The starting design is a 122-residue nanobody that sits against helices and loops of a prophage regulatory protein-like protein from Pseudomonadota, using all three CDRs and part of its framework.

Target sequence: MPENHLRRPAVEAATGLSRSSLYAMMGSGDFPRPIRIGRRAVAWPESAVLAWLADRPSAVPARK

Starting design: EVQLLESGGGEVQPGGSLRLSCAASGSTSDYLLSSWYRQAPGKQREWVSVILRTGATRYAESVKGRFTISRDNAKNTLYLQMSSLRAEDTAVYYCARVAKDSSGSMDFVMYWGQGTLVTVKP

In silico complex, binder last:
Amino acid sequence: MPENHLRRPAVEAATGLSRSSLYAMMGSGDFPRPIRIGRRAVAWPESAVLAWLADRPSAVPARK
Amino acid sequence: EVQLLESGGGEVQPGGSLRLSCAASGSTSDYLLSSWYRQAPGKQREWVSVILRTGATRYAESVKGRFTISRDNAKNTLYLQMSSLRAEDTAVYYCARVAKDSSGSMDFVMYWGQGTLVTVKP
């Protein structure tokens, strides 16, 4: 089944992070990278964003 | 098109509680996620909480343990239960919900309500 994909504005809404924060965290390995969905377009798979949100240390005490 | 209407704001004493509601109407009730934001006077809008399609929830550190996000899918309504309120929680609270703009789209659109004011008296 085709998976839903989120462009950057939806990812910002899901995470509360700004554009610059998202890209900084991708560079440091703290946020998943998008995938290519067209010639010049990228998006995040829904599952990658949801997994990152579910695994956040501030929401799950295993990392505190 | 989705329309969002927040309610439940008002004035409350420190330590008090309020429950905010966000009723949704329009062409869809299938949301990828739903969230609350707030904006205090003179400050930038701040992410507060999110509930995902799966039911998983997350909170900003400043509200963790005091606020609870929930939803009732049958009523197409999002809630924010706020407890142990403090003066710094004073803000206009906005709901935001992410859904497809049409049934055939793979793209998600963010919809906003107009806000409801919460005032915690000093």
């Amino acid at each position: 089944m085709p998976e839903n994909h989120l462009r950057r504005p939806a990812v910002e809404a899901a995470t509360g992070l700004s554009r610059s924060s998202l890209y900084a965290m991708m560079g440091s390995g703290d946020f998943p990278r998008p995938i290519r969905i067209g010639r010049r377009a990228v998006a995040w798979p829904e599952s990658a964003v949801l997994a990152w949100l579910a695994d956040r240390p501030s929401a799950v005490p295993a990392r505190k | 098109e989705v329309q969002l209407l927040e309610s439940g704001g008002g004035e409350v004493q420190p330590g008090g509680s309020l429950r905010l509601s966000c009723a949704a109407s329009g062409s869809t009730s299938d949301y990828l996620l739903s969230s609350w934001y707030r904006q205090a006077p003179g400050k930038q809008r701040e992410w507060v909480s999110v509930i995902l399609r799966t039911g998983a929830t997350r909170y900003a550190e400043s509200v963790k343990g005091r606020f609870t996000i929930s939803r009732d899918n049958a009523k197409n309504t999002l809630y924010l239960q706020m407890s142990s309120l403090r003066a710094e929680d004073t803000a206009v609270y906005y709901c935001a919900r992410v859904a497809k703009d049409s049934s055939g789209s793979m793209d998600f659109v963010m919809y906003w309500g107009q806000g409801t004011l919460v005032t915690v008296k000093p």

All structures and effects on binding described here are computed, not measured. Each chain is numbered sequentially, without an antibody numbering scheme.

In CDR1, Leu32 lies against the target's Leu6 and Glu46, and Leu33 against its Ala14. Framework Tyr37 hydrogen-bonds to the target backbone at Ala13. In CDR2, Arg53 forms a salt bridge with target Glu46, while Arg58 sits near the like-charged target Arg56. CDR3 meets target Ala10 and the N-terminal loop.

The first step, V98L in CDR3, is predicted to diminish binding. Val98 rests against target Ala10, on a helix, and with leucine the binder cannot be placed reliably. The longer side chain may not fit, and valine stays.

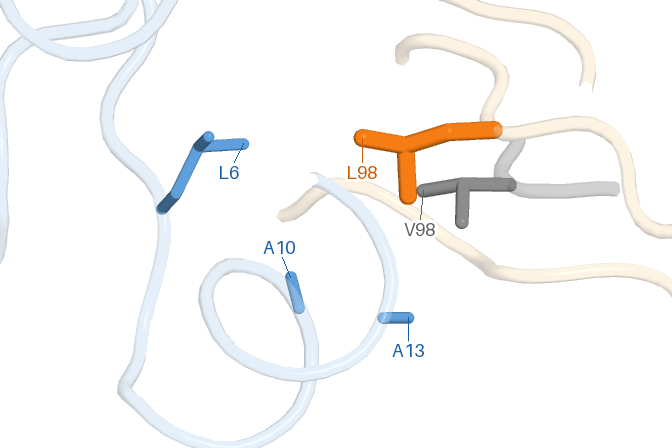
V98L near target Leu6, Ala10 and Ala13, with the old side chain gray, the new one orange and target residues blue. These views use one predicted model apiece and draw its polar contacts as dashes; the text goes by what most predictions agree on, which may be fewer bonds.

Together, M106K and D107L in CDR3 are predicted to boost binding. Met106 touched target Pro2; Lys106 meets target Met1 and Glu3 and makes a backbone hydrogen bond with His5. Position 107 trades a salt bridge to target Arg7 for packing against His5, Arg7 and Ile37. Nonpolar contact may help, though neither substitution can be credited alone. Both enter the working design.

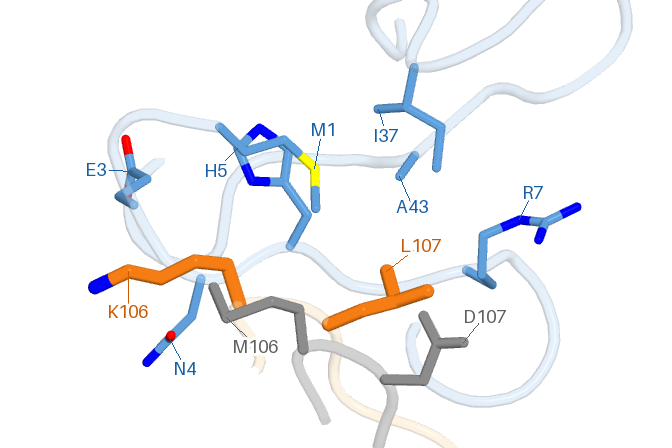
M106K and D107L with target Met1, Glu3, His5, Arg7 and Ile37.

On this new background, the V98L variant is predicted to bind much more weakly. Replacing the valine beside target Ala10 again leaves no dependable pose, suggesting that space here remains limited.

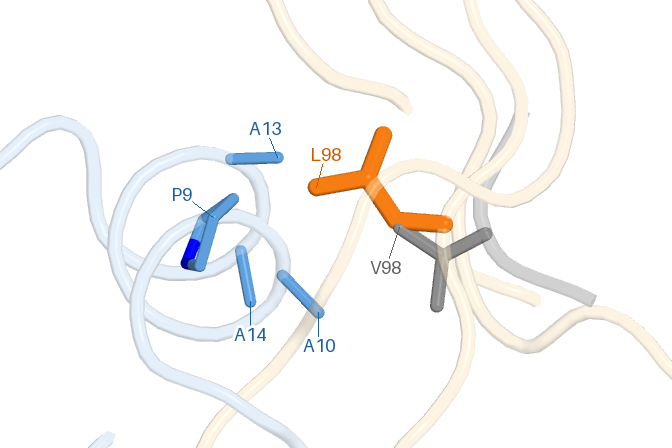
V98L laid onto the earlier pose, near target Pro9, Ala10, Ala13 and Ala14.

Pairing R58D with V98F is predicted to be very damaging. Arg58 bonded to the backbone of target Thr15 and touched Leu53, while Val98 met target Ala10. The variant's placement is uncertain, so lost arginine contacts, phenylalanine's bulk or both could be responsible.

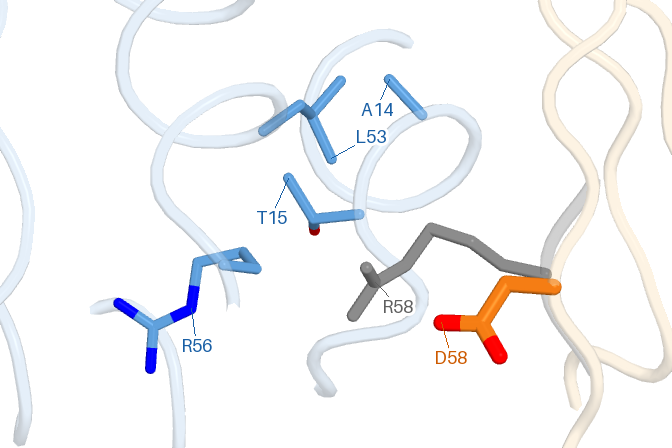
R58D laid onto the earlier pose, near target Thr15, Leu53 and Arg56.

K106L is predicted to be advantageous and is carried forward. Leucine keeps the contact with target Glu3 and the backbone bond to His5, and lies against Pro2 instead of Met1. A nonpolar side chain plausibly suits the proline ring, even though binder Met110 loses contact with target Ala13.

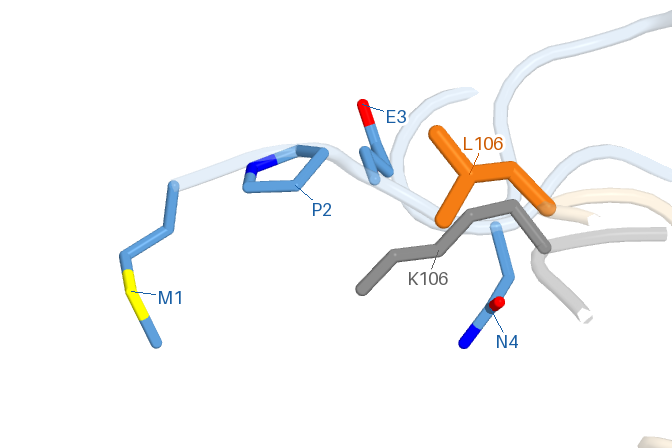
K106L beside target Met1, Pro2, Glu3 and Asn4.

In CDR2, V50T is predicted to diminish binding sharply. Valine packed against target Ala14, whereas threonine hydrogen-bonds to the backbone of Ala13. Binder Trp47 and Arg58 lose their own bonds to the target backbone, although Met110 regains target Ala13. The new hydroxyl seems to displace more than it adds.

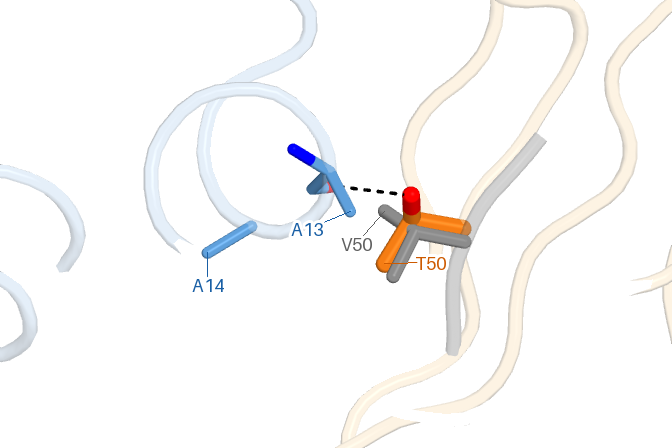
V50T beside target Ala13 and Ala14.

With F108Y in CDR3, the nanobody is predicted to bind more tightly. Phenylalanine already lay against target Asn4, Leu6 and Glu46, with a backbone bond to His5. Tyrosine preserves all of this and adds hydrogen bonds to Asn4 and Glu46, the likely source of the gain. Tyr108 joins the working design.

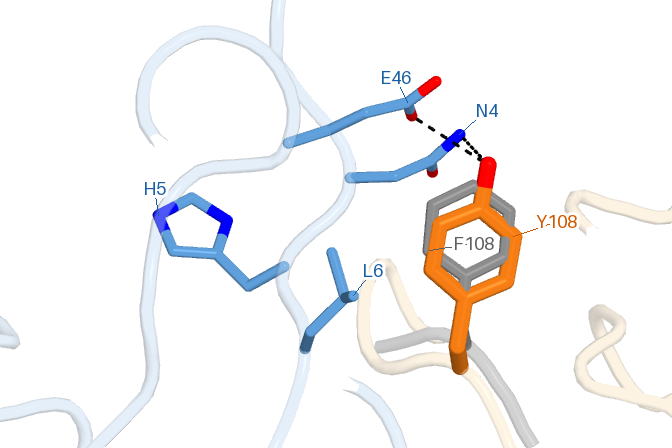
F108Y among target Asn4, His5, Leu6 and Glu46.

The next step, Y108R, is predicted to be strongly damaging. Arginine exchanges tyrosine's side-chain hydrogen bonds for a salt bridge to target Glu46, but the binder shifts. Its Arg53 loses a bridge to that same glutamate, and its Arg58 loses the bond to target Thr15. Arg108 may be competing with Arg53 for one partner.

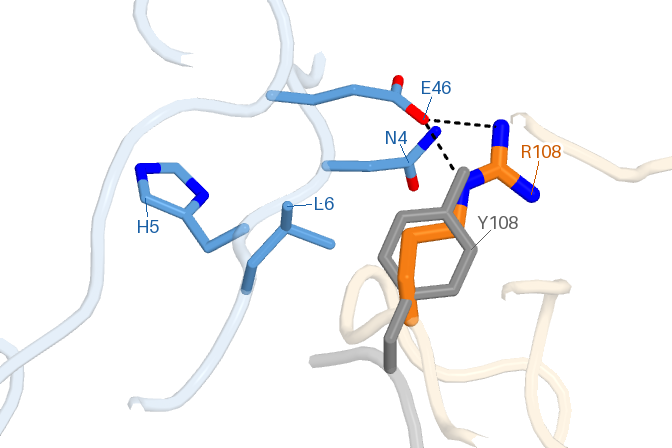
Y108R with target Asn4, His5, Leu6 and Glu46.

Much weaker binding is predicted for V98M. Where valine sat against target Ala10, methionine yields no trustworthy arrangement. Even a flexible side chain appears too long for this spot.

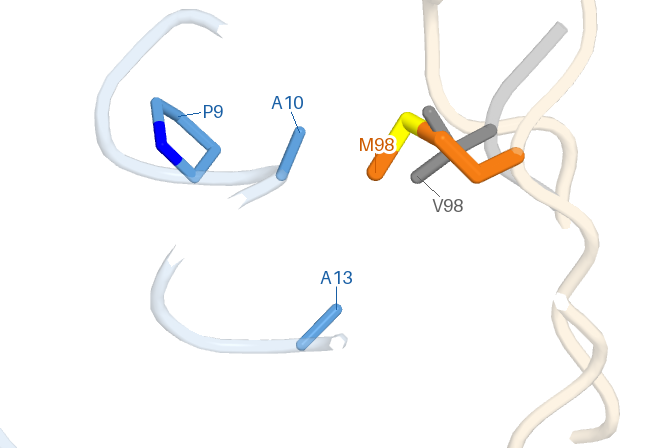
V98M near target Pro9, Ala10 and Ala13.

L52V in CDR2 is predicted to be tolerated, leaving binding about the same. Leucine contacted target Ala14, and the shorter valine only grazes target Leu53, which suggests this packing contributes little. The working design retains leucine.

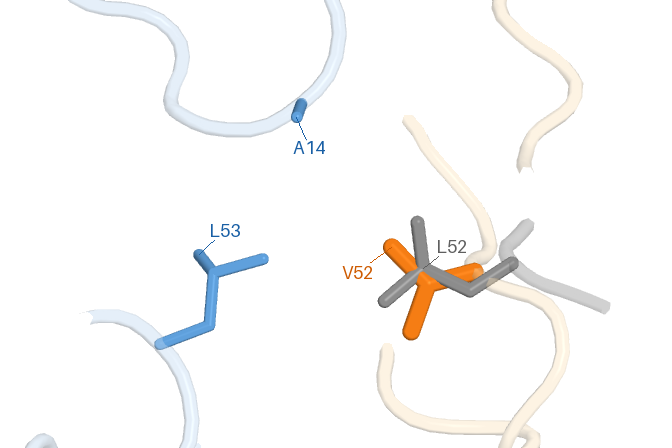
L52V with target Ala14 and Leu53.

Y108H is predicted to diminish binding greatly. Histidine still hydrogen-bonds to target Asn4 and touches Leu6, but its smaller ring no longer reaches Glu46. Binder Lys100 and Met110 also lose packing, so tyrosine may help organize the rest of CDR3.

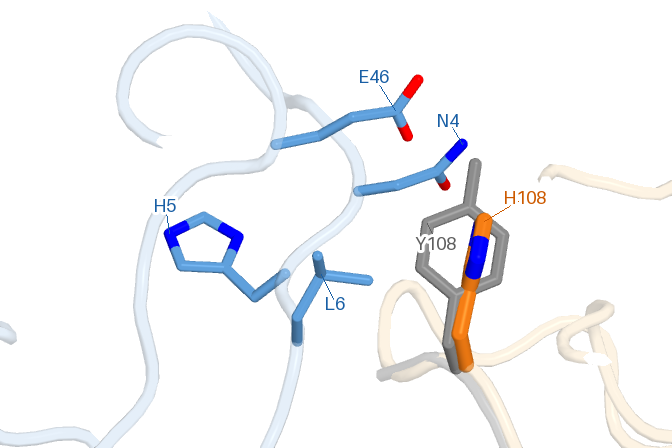
Y108H beside target Asn4, His5, Leu6 and Glu46.

The Y108N variant is predicted to bind far more weakly. Asparagine keeps only the backbone bond to target His5 and contact with Leu6, and binder Lys100 loses its bond to target Asn4. Polarity apparently cannot replace the ring's reach and surface.

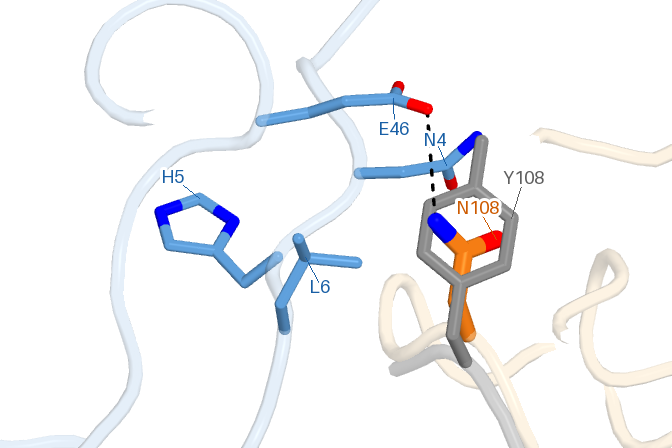
Y108N near target Asn4, His5, Leu6 and Glu46.

Elsewhere in CDR3, K100Y is predicted to be damaging. Lysine both touched and hydrogen-bonded to target Asn4; tyrosine only touches it. Binder Tyr108 loses its bond to Asn4 too, pointing to a small polar network that lysine supports.

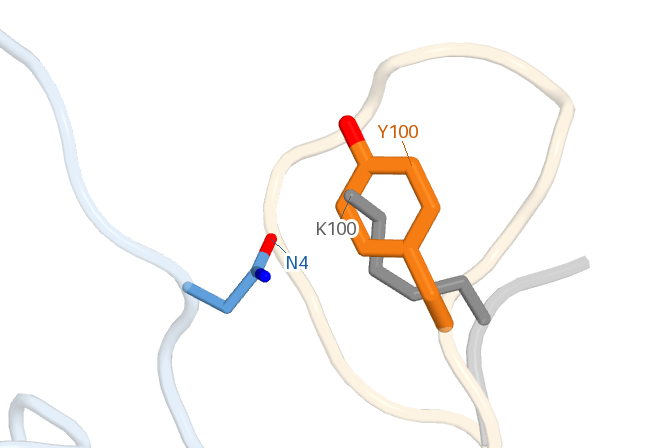
K100Y beside target Asn4.

For M110S, also in CDR3, the prediction is much weaker binding. Methionine lay against target Pro9, while serine scarcely reaches Pro9 or Ala10. Binder Tyr37 gains a bond to the backbone of target Ala13, but this seemingly cannot repay the lost nonpolar contact.

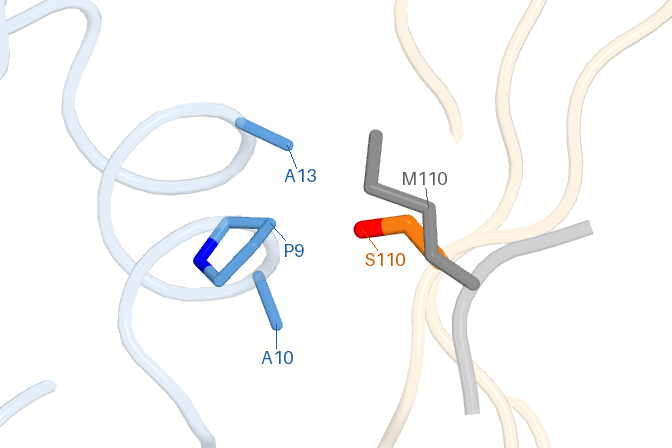
M110S near target Pro9, Ala10 and Ala13.

Combining L107W and Y108N is predicted to be highly damaging. Tryptophan merely brushes target Arg7, giving up leucine's packing, and Asn108 loses tyrosine's contacts with target Asn4 and Glu46. Binder Leu106 also loses its backbone bond to target His5. Since Y108N was already very costly alone, tryptophan's share is unclear.

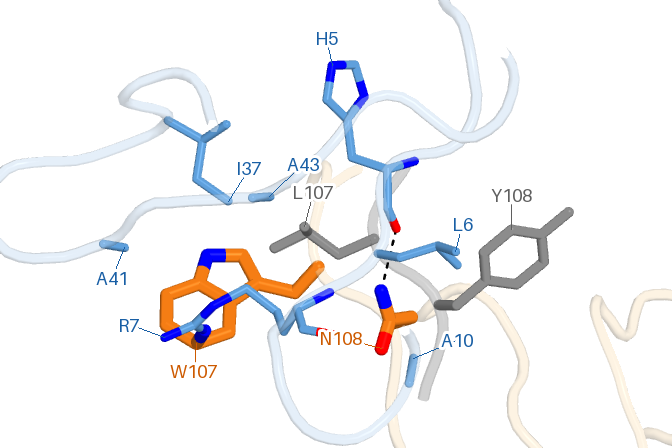
L107W and Y108N with target His5, Leu6, Arg7 and Ile37.

L107Y with Y108D is predicted to diminish binding. The binder moves and CDR3 pairs differently with the target loop: Tyr107 takes over contacts with target Asn4 and Leu6, while Asp108 forms a salt bridge to target Arg7. This may partly compensate, but the bond from position 108 to target Glu46 is gone, as is Leu106's packing against target Pro2 and Glu3.

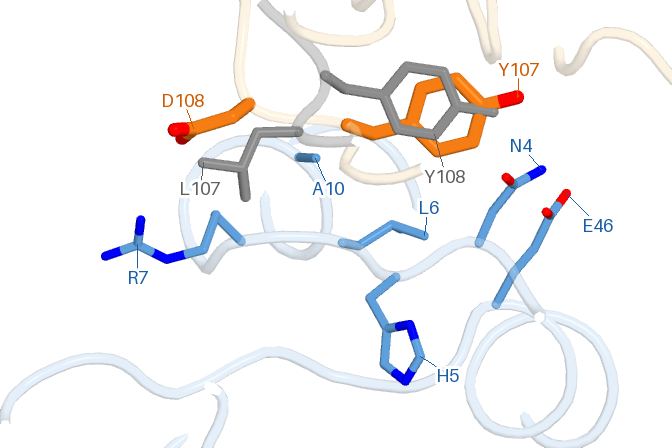
L107Y and Y108D, with the old binder laid onto the new pose, near target Asn4, His5, Leu6, Arg7 and Glu46.

With M110W, the design is predicted to bind much more weakly. Replacing the methionine against target Pro9 leaves the complex without a reliable structure. Contacts cannot explain this, though the rigid indole may be too bulky.

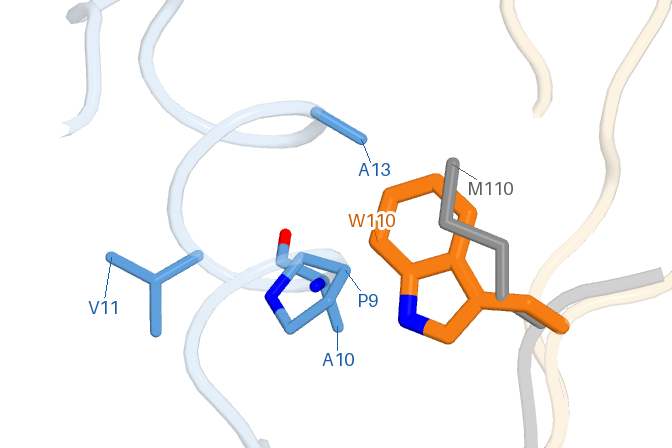
M110W laid onto the earlier pose, near target Pro9, Ala10, Val11 and Ala13.

Y108Q is predicted to be severely damaging. Glutamine holds the backbone bond to target His5 and packing against Asn4 and Leu6, but makes neither of tyrosine's side-chain hydrogen bonds. Binder Lys100 also lets go of target Asn4, again suggesting that these contacts depend on one another.

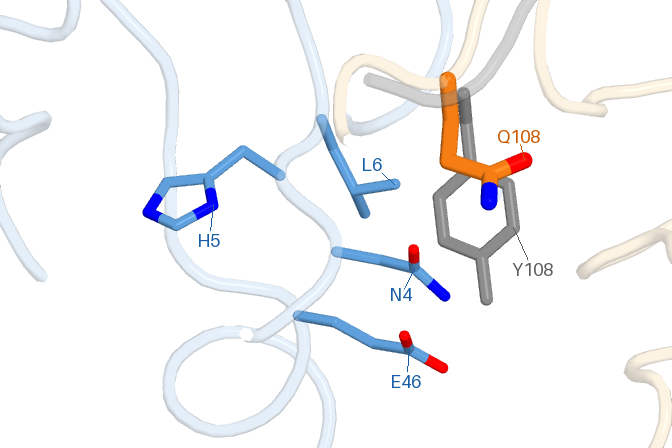
Y108Q among target Asn4, His5, Leu6 and Glu46.

The substitution L107I is predicted to diminish binding. Leucine nestled against target His5, Arg7 and Ile37, whereas isoleucine only skims them, and binder Leu106 loses target Glu3. The two isomers are similarly hydrophobic, so the position of the branch probably matters.

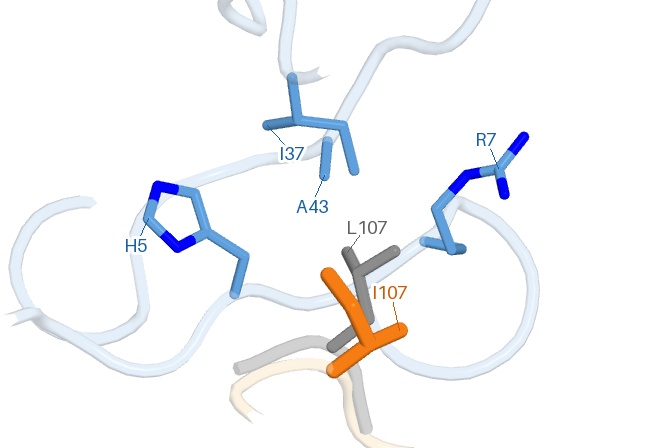
L107I with target His5, Arg7, Ile37 and Ala43.

The best design overall carries M106L, D107L and F108Y relative to the start. It is predicted to bind much more tightly than the starting design, with a confidently modelled interface.

Final design: EVQLLESGGGEVQPGGSLRLSCAASGSTSDYLLSSWYRQAPGKQREWVSVILRTGATRYAESVKGRFTISRDNAKNTLYLQMSSLRAEDTAVYYCARVAKDSSGSLLYVMYWGQGTLVTVKP

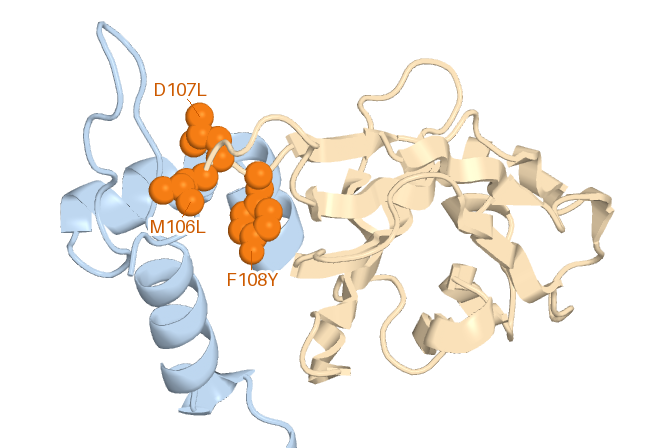
The final complex, with the target pale blue, the binder pale orange and side chains that differ from the start as orange spheres.

Against this target, the predictions favor a CDR3 that runs along the N-terminal loop, with binder positions 106 and 108 making backbone bonds to target His5. They prefer leucine at 106 against target Pro2, leucine at 107 against target His5, Arg7 and Ile37, and tyrosine at 108 to cover target Leu6 while bonding to Asn4 and Glu46. Binder Lys100 supplies another bond to target Asn4.

Along the target helix from Pro9 to Thr15, they favor nonpolar binder side chains of fitting size: Met110, Val98 and Val50. Binder Trp47, Arg53 and Arg58 add polar contacts that appear worth preserving, while position 52 accepts leucine or valine. The predictions argue against enlarging 98, making 50 polar, putting serine or tryptophan at 110, or replacing Tyr108 with a smaller polar or charged residue. A new hydrogen bond or salt bridge looks helpful here when it leaves the surrounding contacts intact.